# Fitting a helical minibinder to the protease Prp

A protein surface that mixes oily side chains with charged and polar ones poses a double problem. A binder has to cover the nonpolar parts closely, while offering a partner to any polar group it takes away from water. The site on the ribosomal processing cysteine protease Prp from Shuttleworthia was such a surface, built mostly from helices.

The target sequence: MISVTVTKEKGEFRRLYLLGHAGYADTDDVVCAAVSALVLNTINAIETFTEDHFSIGEDPGQGMIDFQFEDTVSHDSHLLMETMILGIRKIIDSYGETYVSFNTQEV

The starting binder, 76 residues long: SDDDAEVLEVFSEIMEELLEFMRENGSSPDAQEDLEDLKEDAEDEVEDLDDDDRDVMKNFLDSMFEAYSSIIRAMQ

Modelled complex:
């Protein structure tokens, strides 16, 4: 299972944390690839179209991505995060809750 | 905003079609050609967005469809 956690503070996105592997297939896991593509493409778009500051930690062996906004979240970053979340929910609807879990935390 | 809601609605439709395609046809011999057709349809759907949103969405879709092309390649 991939665990996806989005953290908000006063309605503003703060952190995106992924951990684990979907377990859909032993090799070339299409669920892992779909989630990774969506998340990494979202981060790349934030970097390309905004001046927002963020940090990234990664551990491919654990399926870990730790993305944190450092300060202000622009409108474009907010929209990109919302599209990513909607895409993750669509992946869950497509493959089932066994492979991907999603939760939002308010701090 | 109404503009943000429009972007999310368009993206939702594109994602639903892409995921359905991957489940049903992603392993077929024609998958790469069919993915390109789906990309063209998705680009048409984003043309009516405001200029700034259209540019962001086109870039995002371009990267996403390239990633799915790589997934299909790995599956064959």
């Amino acid at each position: 299972m991939i665990s996806v956690t989005v953290t908000k503070e006063k309605g503003e996105f703060r952190r995106l944390y992924l951990l684990g592997h979907a377990g859909y297939a032993d090799t070339d896991d299409v669920v892992c690839a779909a989630v990774s593509a969506l998340v990494l493409n979202t981060i790349n778009a934030i970097e390309t179209f905004t001046e927002d500051h963020f940090s990234i930690g990664e551990d491919p062996g654990q399926g870990m991505i730790d993305f944190q906004f450092e300060d202000t979240v622009s409108h474009d970053s907010h929209l990109l995060m919302e599209t990513m979340i909607l895409g993750i929910r669509k992946i869950i609807d497509s493959y089932g809750e066994t492979y991907v879990s999603f939760n939002t935390q308010e701090v | 905003s109404d503009d943000d809601a429009e972007v999310l609605e368009v993206f939702s439709e594109i994602m639903e079609e892409l995921l359905e395609f991957m489940r049903e046809n992603g392993s077929s011999p024609d998958a790469q050609e069919d993915l390109e057709d789906l990309k063209e349809d998705a680009e048409d759907e984003v043309e009516d967005l405001d200029d700034d949103d259209r540019d962001v969405m086109k870039n995002f879709l371009d990267s996403m469809f390239e990633a799915y092309s790589s997934i299909i390649r790995a599956m064959q």

The binder's first helix lay along the target from H75 to Y95, and its third helix faced the target's A33 to F49. All structures and binding effects here were model predictions, and experiments might show something different. Each mutant made one change to the running best, the most favorably predicted binder up to that point.

## E16→D

The binder's E16, in the first helix, formed a salt bridge with the target's K90. Under E16→D, the interface was predicted to become stronger. Aspartate kept the salt bridge and also nestled against the lysine. Being one carbon shorter, it may have held the charge pair with less flexibility to lose. The change was carried forward.

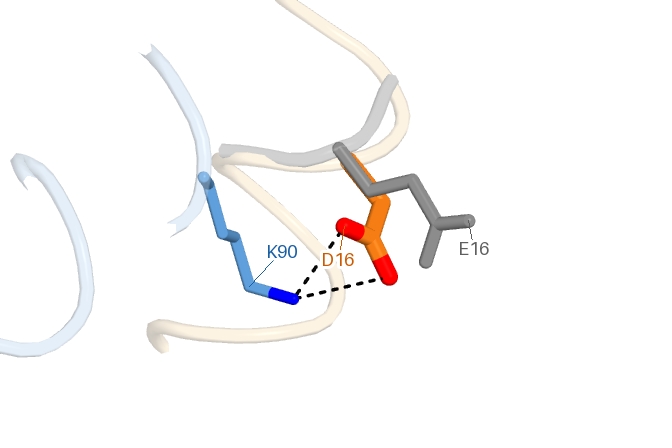
E16→D beside the target's K90, with the old side chain in gray, the new one in orange and the target in blue. The close-ups each come from a single predicted structure, whose polar contacts are dashed; the text goes by what most predictions agree on, which may be fewer bonds.

## M75→L

Near the end of the third helix, the binder's M75 only grazed the target's V30. Set against the running best, M75→L came out equivalent in predicted binding. Leucine made fuller contact with that valine, but a small nonpolar contact at the rim was perhaps worth little. Methionine stayed.

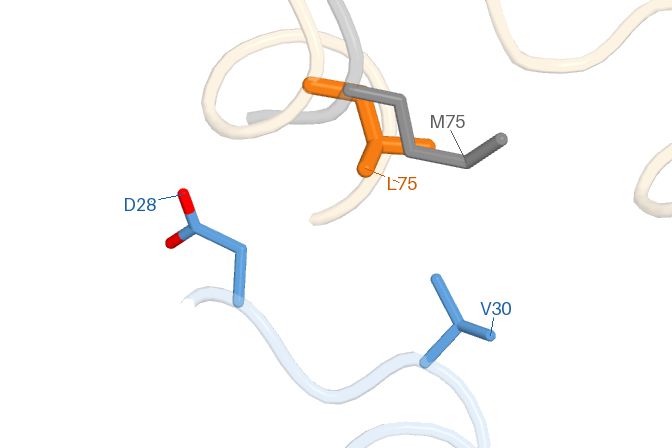
M75→L with the target's D28 and V30.

## D4→K

D4, early in the binder's first helix, hydrogen-bonded to the target's H75 and rested against both H75 and L79. The binder with D4→K was predicted to be a far weaker hit than the running best.

Lysine still touched the target's L79 but lost H75 entirely, while the binder's Y68 picked up the target's A34. The likely problem was that lysine reversed the charge and could not accept a hydrogen bond through its side chain.

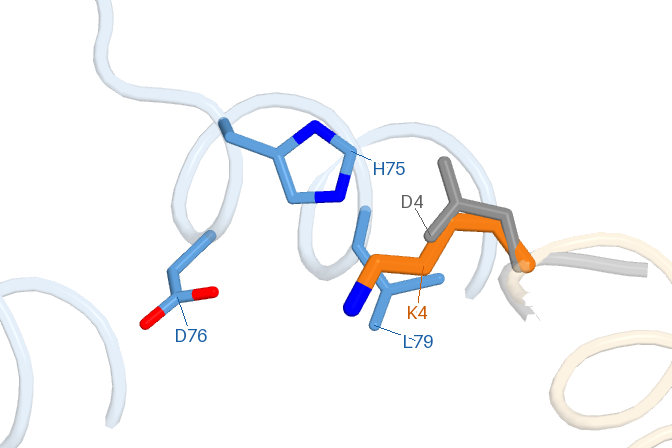
D4→K with the target's H75, D76 and L79.

## A67→Y

The binder's A67, in the third helix, lightly brushed the target's A37 and N41. Per the model, A67→Y probably lowered affinity.

Tyrosine settled against the target's A37, and the binder's M15 reached the target's L38. However, the binder's F60 lost that leucine, and its S63 lost both contact and a backbone hydrogen bond with the target's N41. The large ring may have wedged the helix away.

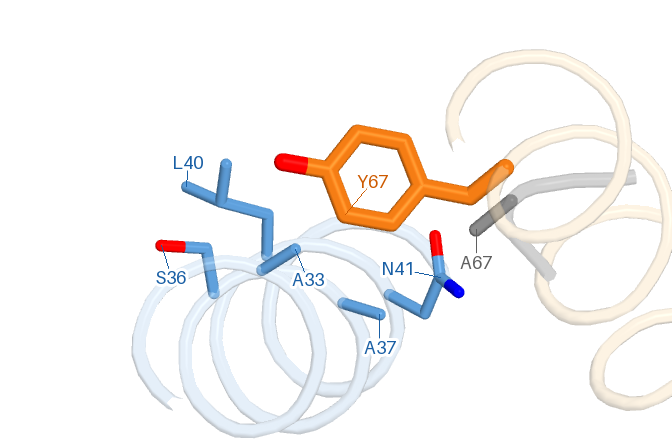
A67→Y among the target's A33, S36, A37, L40 and N41.

## V56→L

V56, in the binder's third helix, sat against the target's F49 and L80. In terms of predicted binding, V56→L was an improvement over the running best.

Leucine had the same partners, and its longer reach probably filled this nonpolar space better. Elsewhere, the binder's M15 gained the target's I91, while the binder's M64 eased off the target's N41. L56 joined D16 in the running best.

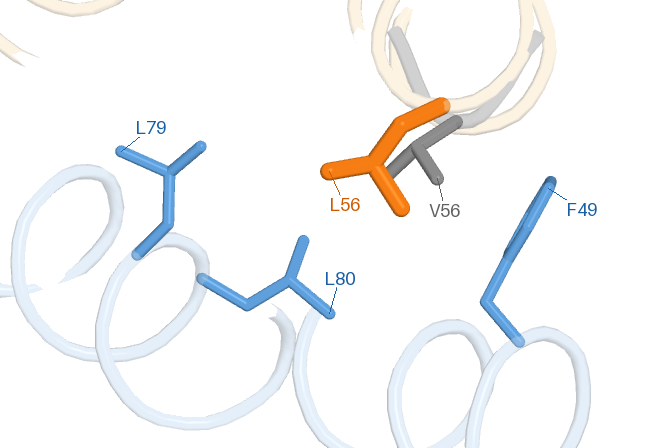
V56→L with the target's F49, L79 and L80.

## R23→K

The binder's R23, late in the first helix, leaned on the target's S94 and Y95. With R23→K, computed affinity matched the running best.

Lysine kept both contacts and hydrogen-bonded to the serine's backbone. The binder's I71 and A74 also gained the target's V30 and D28, respectively. Either long, positive side chain seemed adequate at this edge, and arginine was retained.

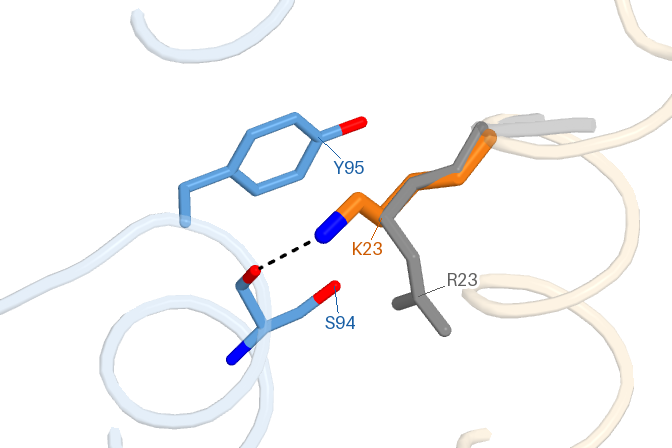
R23→K beside the target's S94 and Y95.

## S12→P

S12, within the binder's first helix, touched the target's L86 and hydrogen-bonded to its K90. Under S12→P, the modelled interface became far weaker.

Proline kept the leucine contact but lost the hydrogen bond. The binder's F11 also came away from the target's L86 and G87, and the binder's S63 from the target's N41. Proline lacks the backbone NH that a helix relies on, so it probably distorted the helix as well.

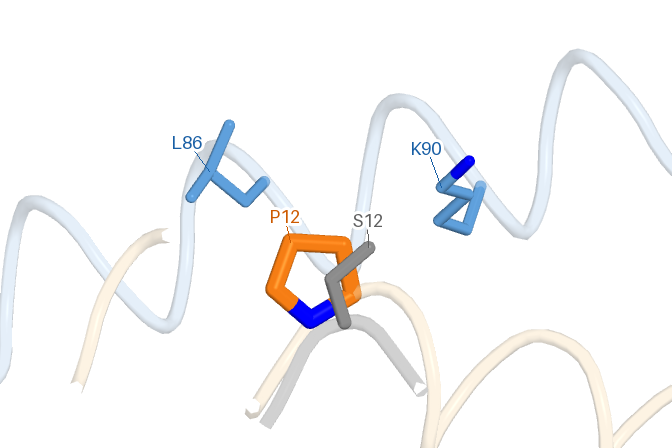
S12→P with the target's L86 and K90.

## F11→H

The binder's F11, in the first helix, lay across the target's T83, L86 and G87. Compared with the running best, F11→H was predicted to bind far more weakly.

Histidine held only the threonine. The binder's L8 lost the target's L86, and the binder's M15 lost the target's G87 and I91. New contacts from the binder's M64 and Y68 to the target's A37 and A34 did not compensate. A smaller, polar ring was probably a poor cover for this largely nonpolar patch.

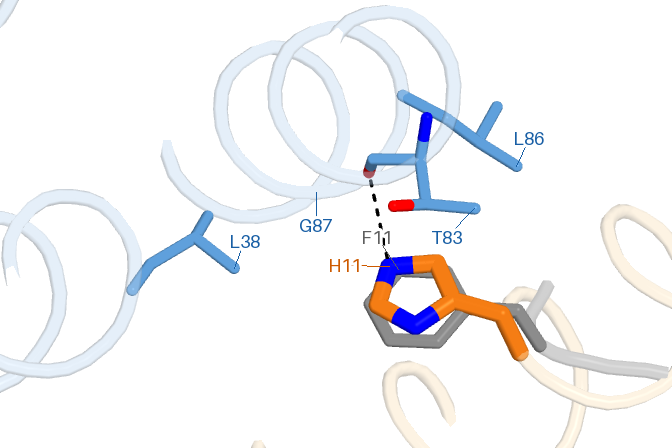
F11→H with the target's L38, T83, L86 and G87.

## A74→H

A74, near the end of the binder's third helix, just reached D28 in a target loop. The binder with A74→H was a weaker predicted hit than the running best. Histidine made the same glancing contact, so the contacts did not explain the loss. Alanine's greater preference for helices was one possible factor.

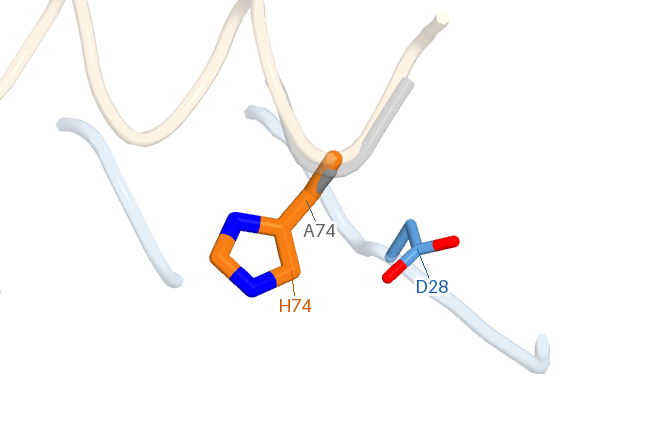
A74→H near the target's D28.

## D16→E

The binder's D16 lay against the target's K90 and formed a salt bridge with it. According to the model, D16→E probably reduced affinity. Glutamate preserved the salt bridge but gave up the close packing. This mirrored the earlier comparison, now with L56 in the binder, and suggested that length mattered as well as charge.

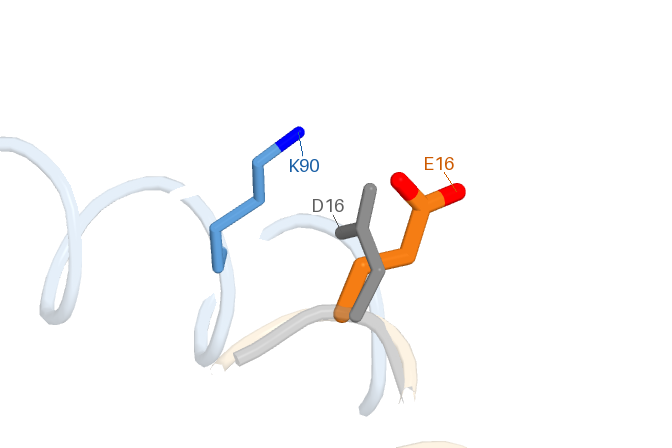
D16→E beside the target's K90.

## L56→A

The binder's L56 spanned the target's F49 and L80. For predicted binding, L56→A was a large step backward from the running best.

Alanine reached only the phenylalanine. The binder's L8, M15 and R23 also lost the target's L86, I91 and Y95, respectively. Together with the valine comparison, this suggested that nonpolar bulk here helped seat the wider interface.

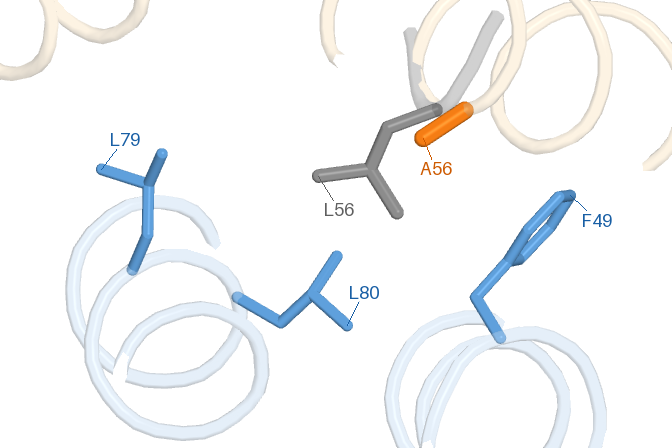
L56→A with the target's F49, L79 and L80.

## V7→L

V7, in the binder's first helix, touched the target's L79. With V7→L on the binder, predicted affinity was level with the running best. Leucine kept that contact, although the binder's L56 lost the target's F49. The position seemed to accept a larger nonpolar group without profiting from it, and valine stayed.

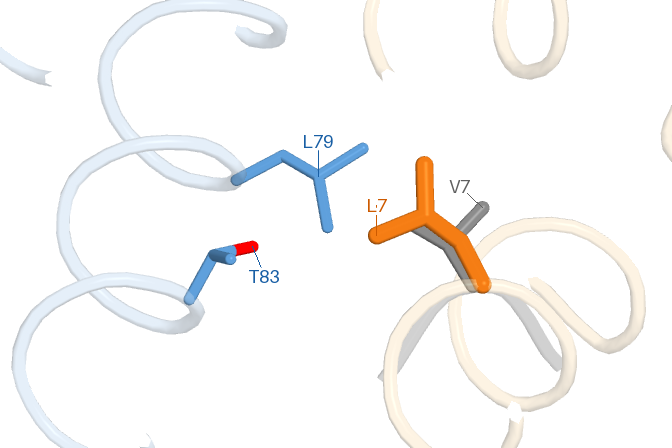
V7→L with the target's L79 and T83.

## V7→Q

This mutant put glutamine in place of the same binder valine, next to the target's L79. Under V7→Q, the interface was expected to become far weaker.

Glutamine still touched that leucine, so no lost contact accounted for the result. Since valine and leucine both served, polarity was the likely cause. An amide pressed against hydrocarbon can lose hydrogen bonds to water and get none back.

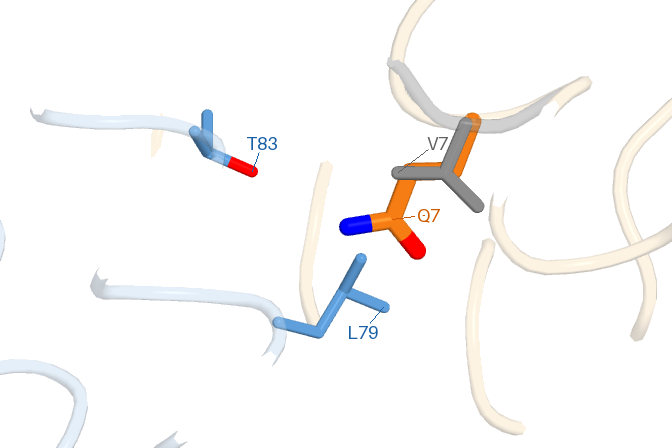
V7→Q with the target's L79 and T83.

## D16→Y

The binder's D16 paired its negative charge with the target's K90. Against the running best, D16→Y came out weaker in the predictions.

Tyrosine found no lasting partner, and the binder's F11 and M15 lost the target's G87 and I91, respectively. A neutral ring could not replace the salt bridge, supporting the idea that a short acid suited this spot.

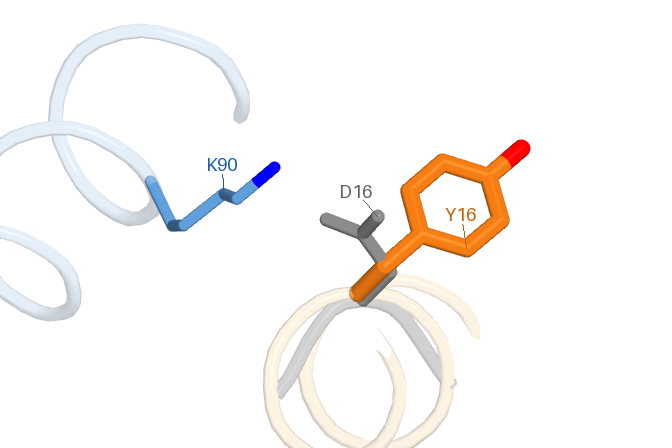
D16→Y near the target's K90.

## L8→I

L8, in the binder's first helix, fitted against the target's E82, T83 and L86. The binder with L8→I was modelled as a weaker hit than the running best.

Isoleucine touched the target's L79 instead. The binder's F11, M15 and R23 lost the target's L86, G87 and Y95, respectively, though the binder's A74 gained the target's D28. Isoleucine matches leucine in size but branches closer to the backbone, so shape probably made the difference.

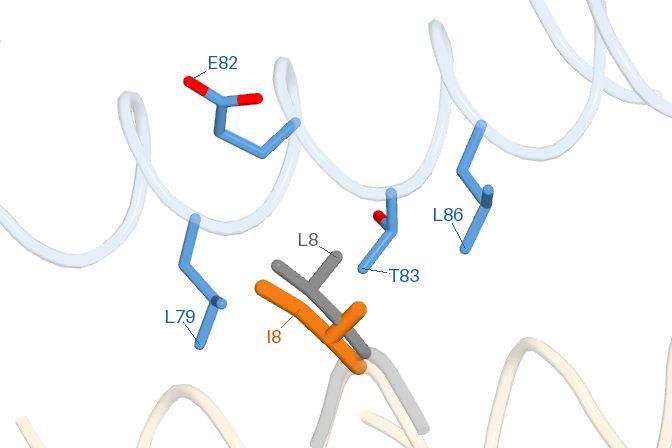
L8→I among the target's L79, E82, T83 and L86.

## D4→Y

The binder's D4 lay beside the target's H75 and L79, hydrogen-bonded to the histidine. Per the model, D4→Y probably lowered affinity.

Tyrosine touched the target's H75, H78 and L79 and hydrogen-bonded to the H75 backbone. Farther along, the binder's F11 and M15 lost the target's G87 and I91, suggesting that the ring shifted the helix. Keeping hold of the histidine may explain why tyrosine cost less than lysine had.

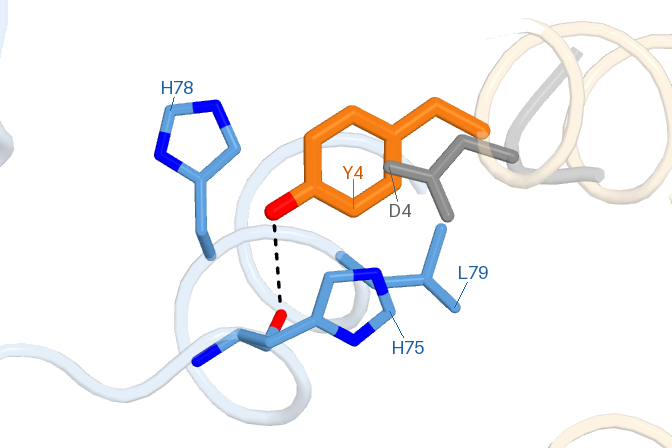
D4→Y with the target's H75, H78 and L79.

## M64→L

M64, in the binder's third helix, made only faint contact with the target's N41. In terms of computed binding, M64→L was an improvement over the running best, and it was kept.

Leucine skimmed the target's A37, L38 and N41, too lightly for the contacts to explain the gain. Its less flexible side chain may have helped steady the binder's own fold.

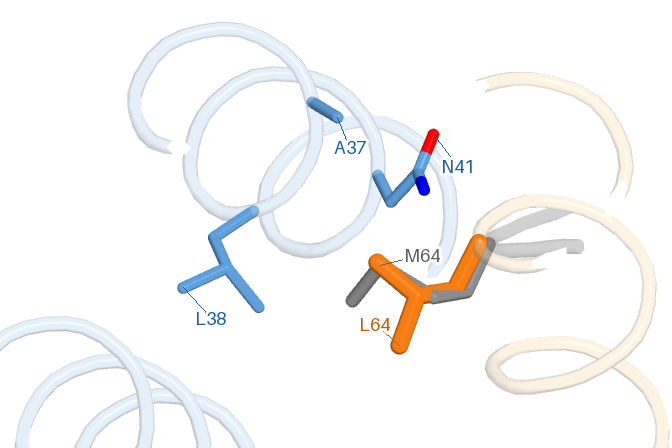
M64→L with the target's A37, L38 and N41.

## The design with E16→D, V56→L and M64→L

The overall best combined these three conservative changes. It was predicted to bind far better than the starting design, and its interface was modelled with confidence.

The final sequence: SDDDAEVLEVFSEIMDELLEFMRENGSSPDAQEDLEDLKEDAEDEVEDLDDDDRDLMKNFLDSLFEAYSSIIRAMQ

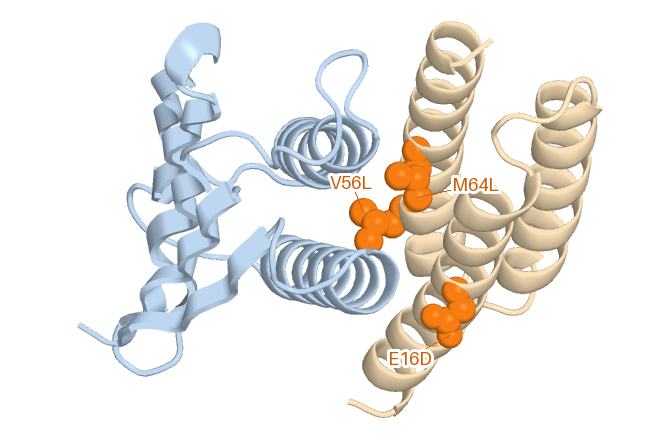
The whole final complex, with the target in pale blue, the binder in pale orange and the side chains from E16→D, V56→L and M64→L as orange spheres.

## What this target wants from a binder

The predictions favored a well-fitted nonpolar face over the target's L79, T83, L86, G87 and I91. On the binder, that meant valine or leucine at position 7, leucine at 8 and phenylalanine at 11. Position 56 did best with leucine, reaching the target's F49 and L80. The binder's M15, L19 and F60 also made nonpolar contacts, though they were never varied. Leucine was preferred to methionine at 64, for less clear reasons.

Around that face, the predictions favored short polar side chains: aspartate at binder position 4 for the target's H75, and serine at 12 with aspartate at 16 for the target's K90. Binder position 23 accepted arginine or lysine, and 75 accepted methionine or leucine.

The changes to avoid most, by predicted cost, were polar residues at binder positions 7 and 11, proline at 12, lysine at 4 and alanine at 56. Isoleucine at 8 and the rings tried at 4, 16, 67 and 74 were also disfavored, even where the new side chain touched more of the target.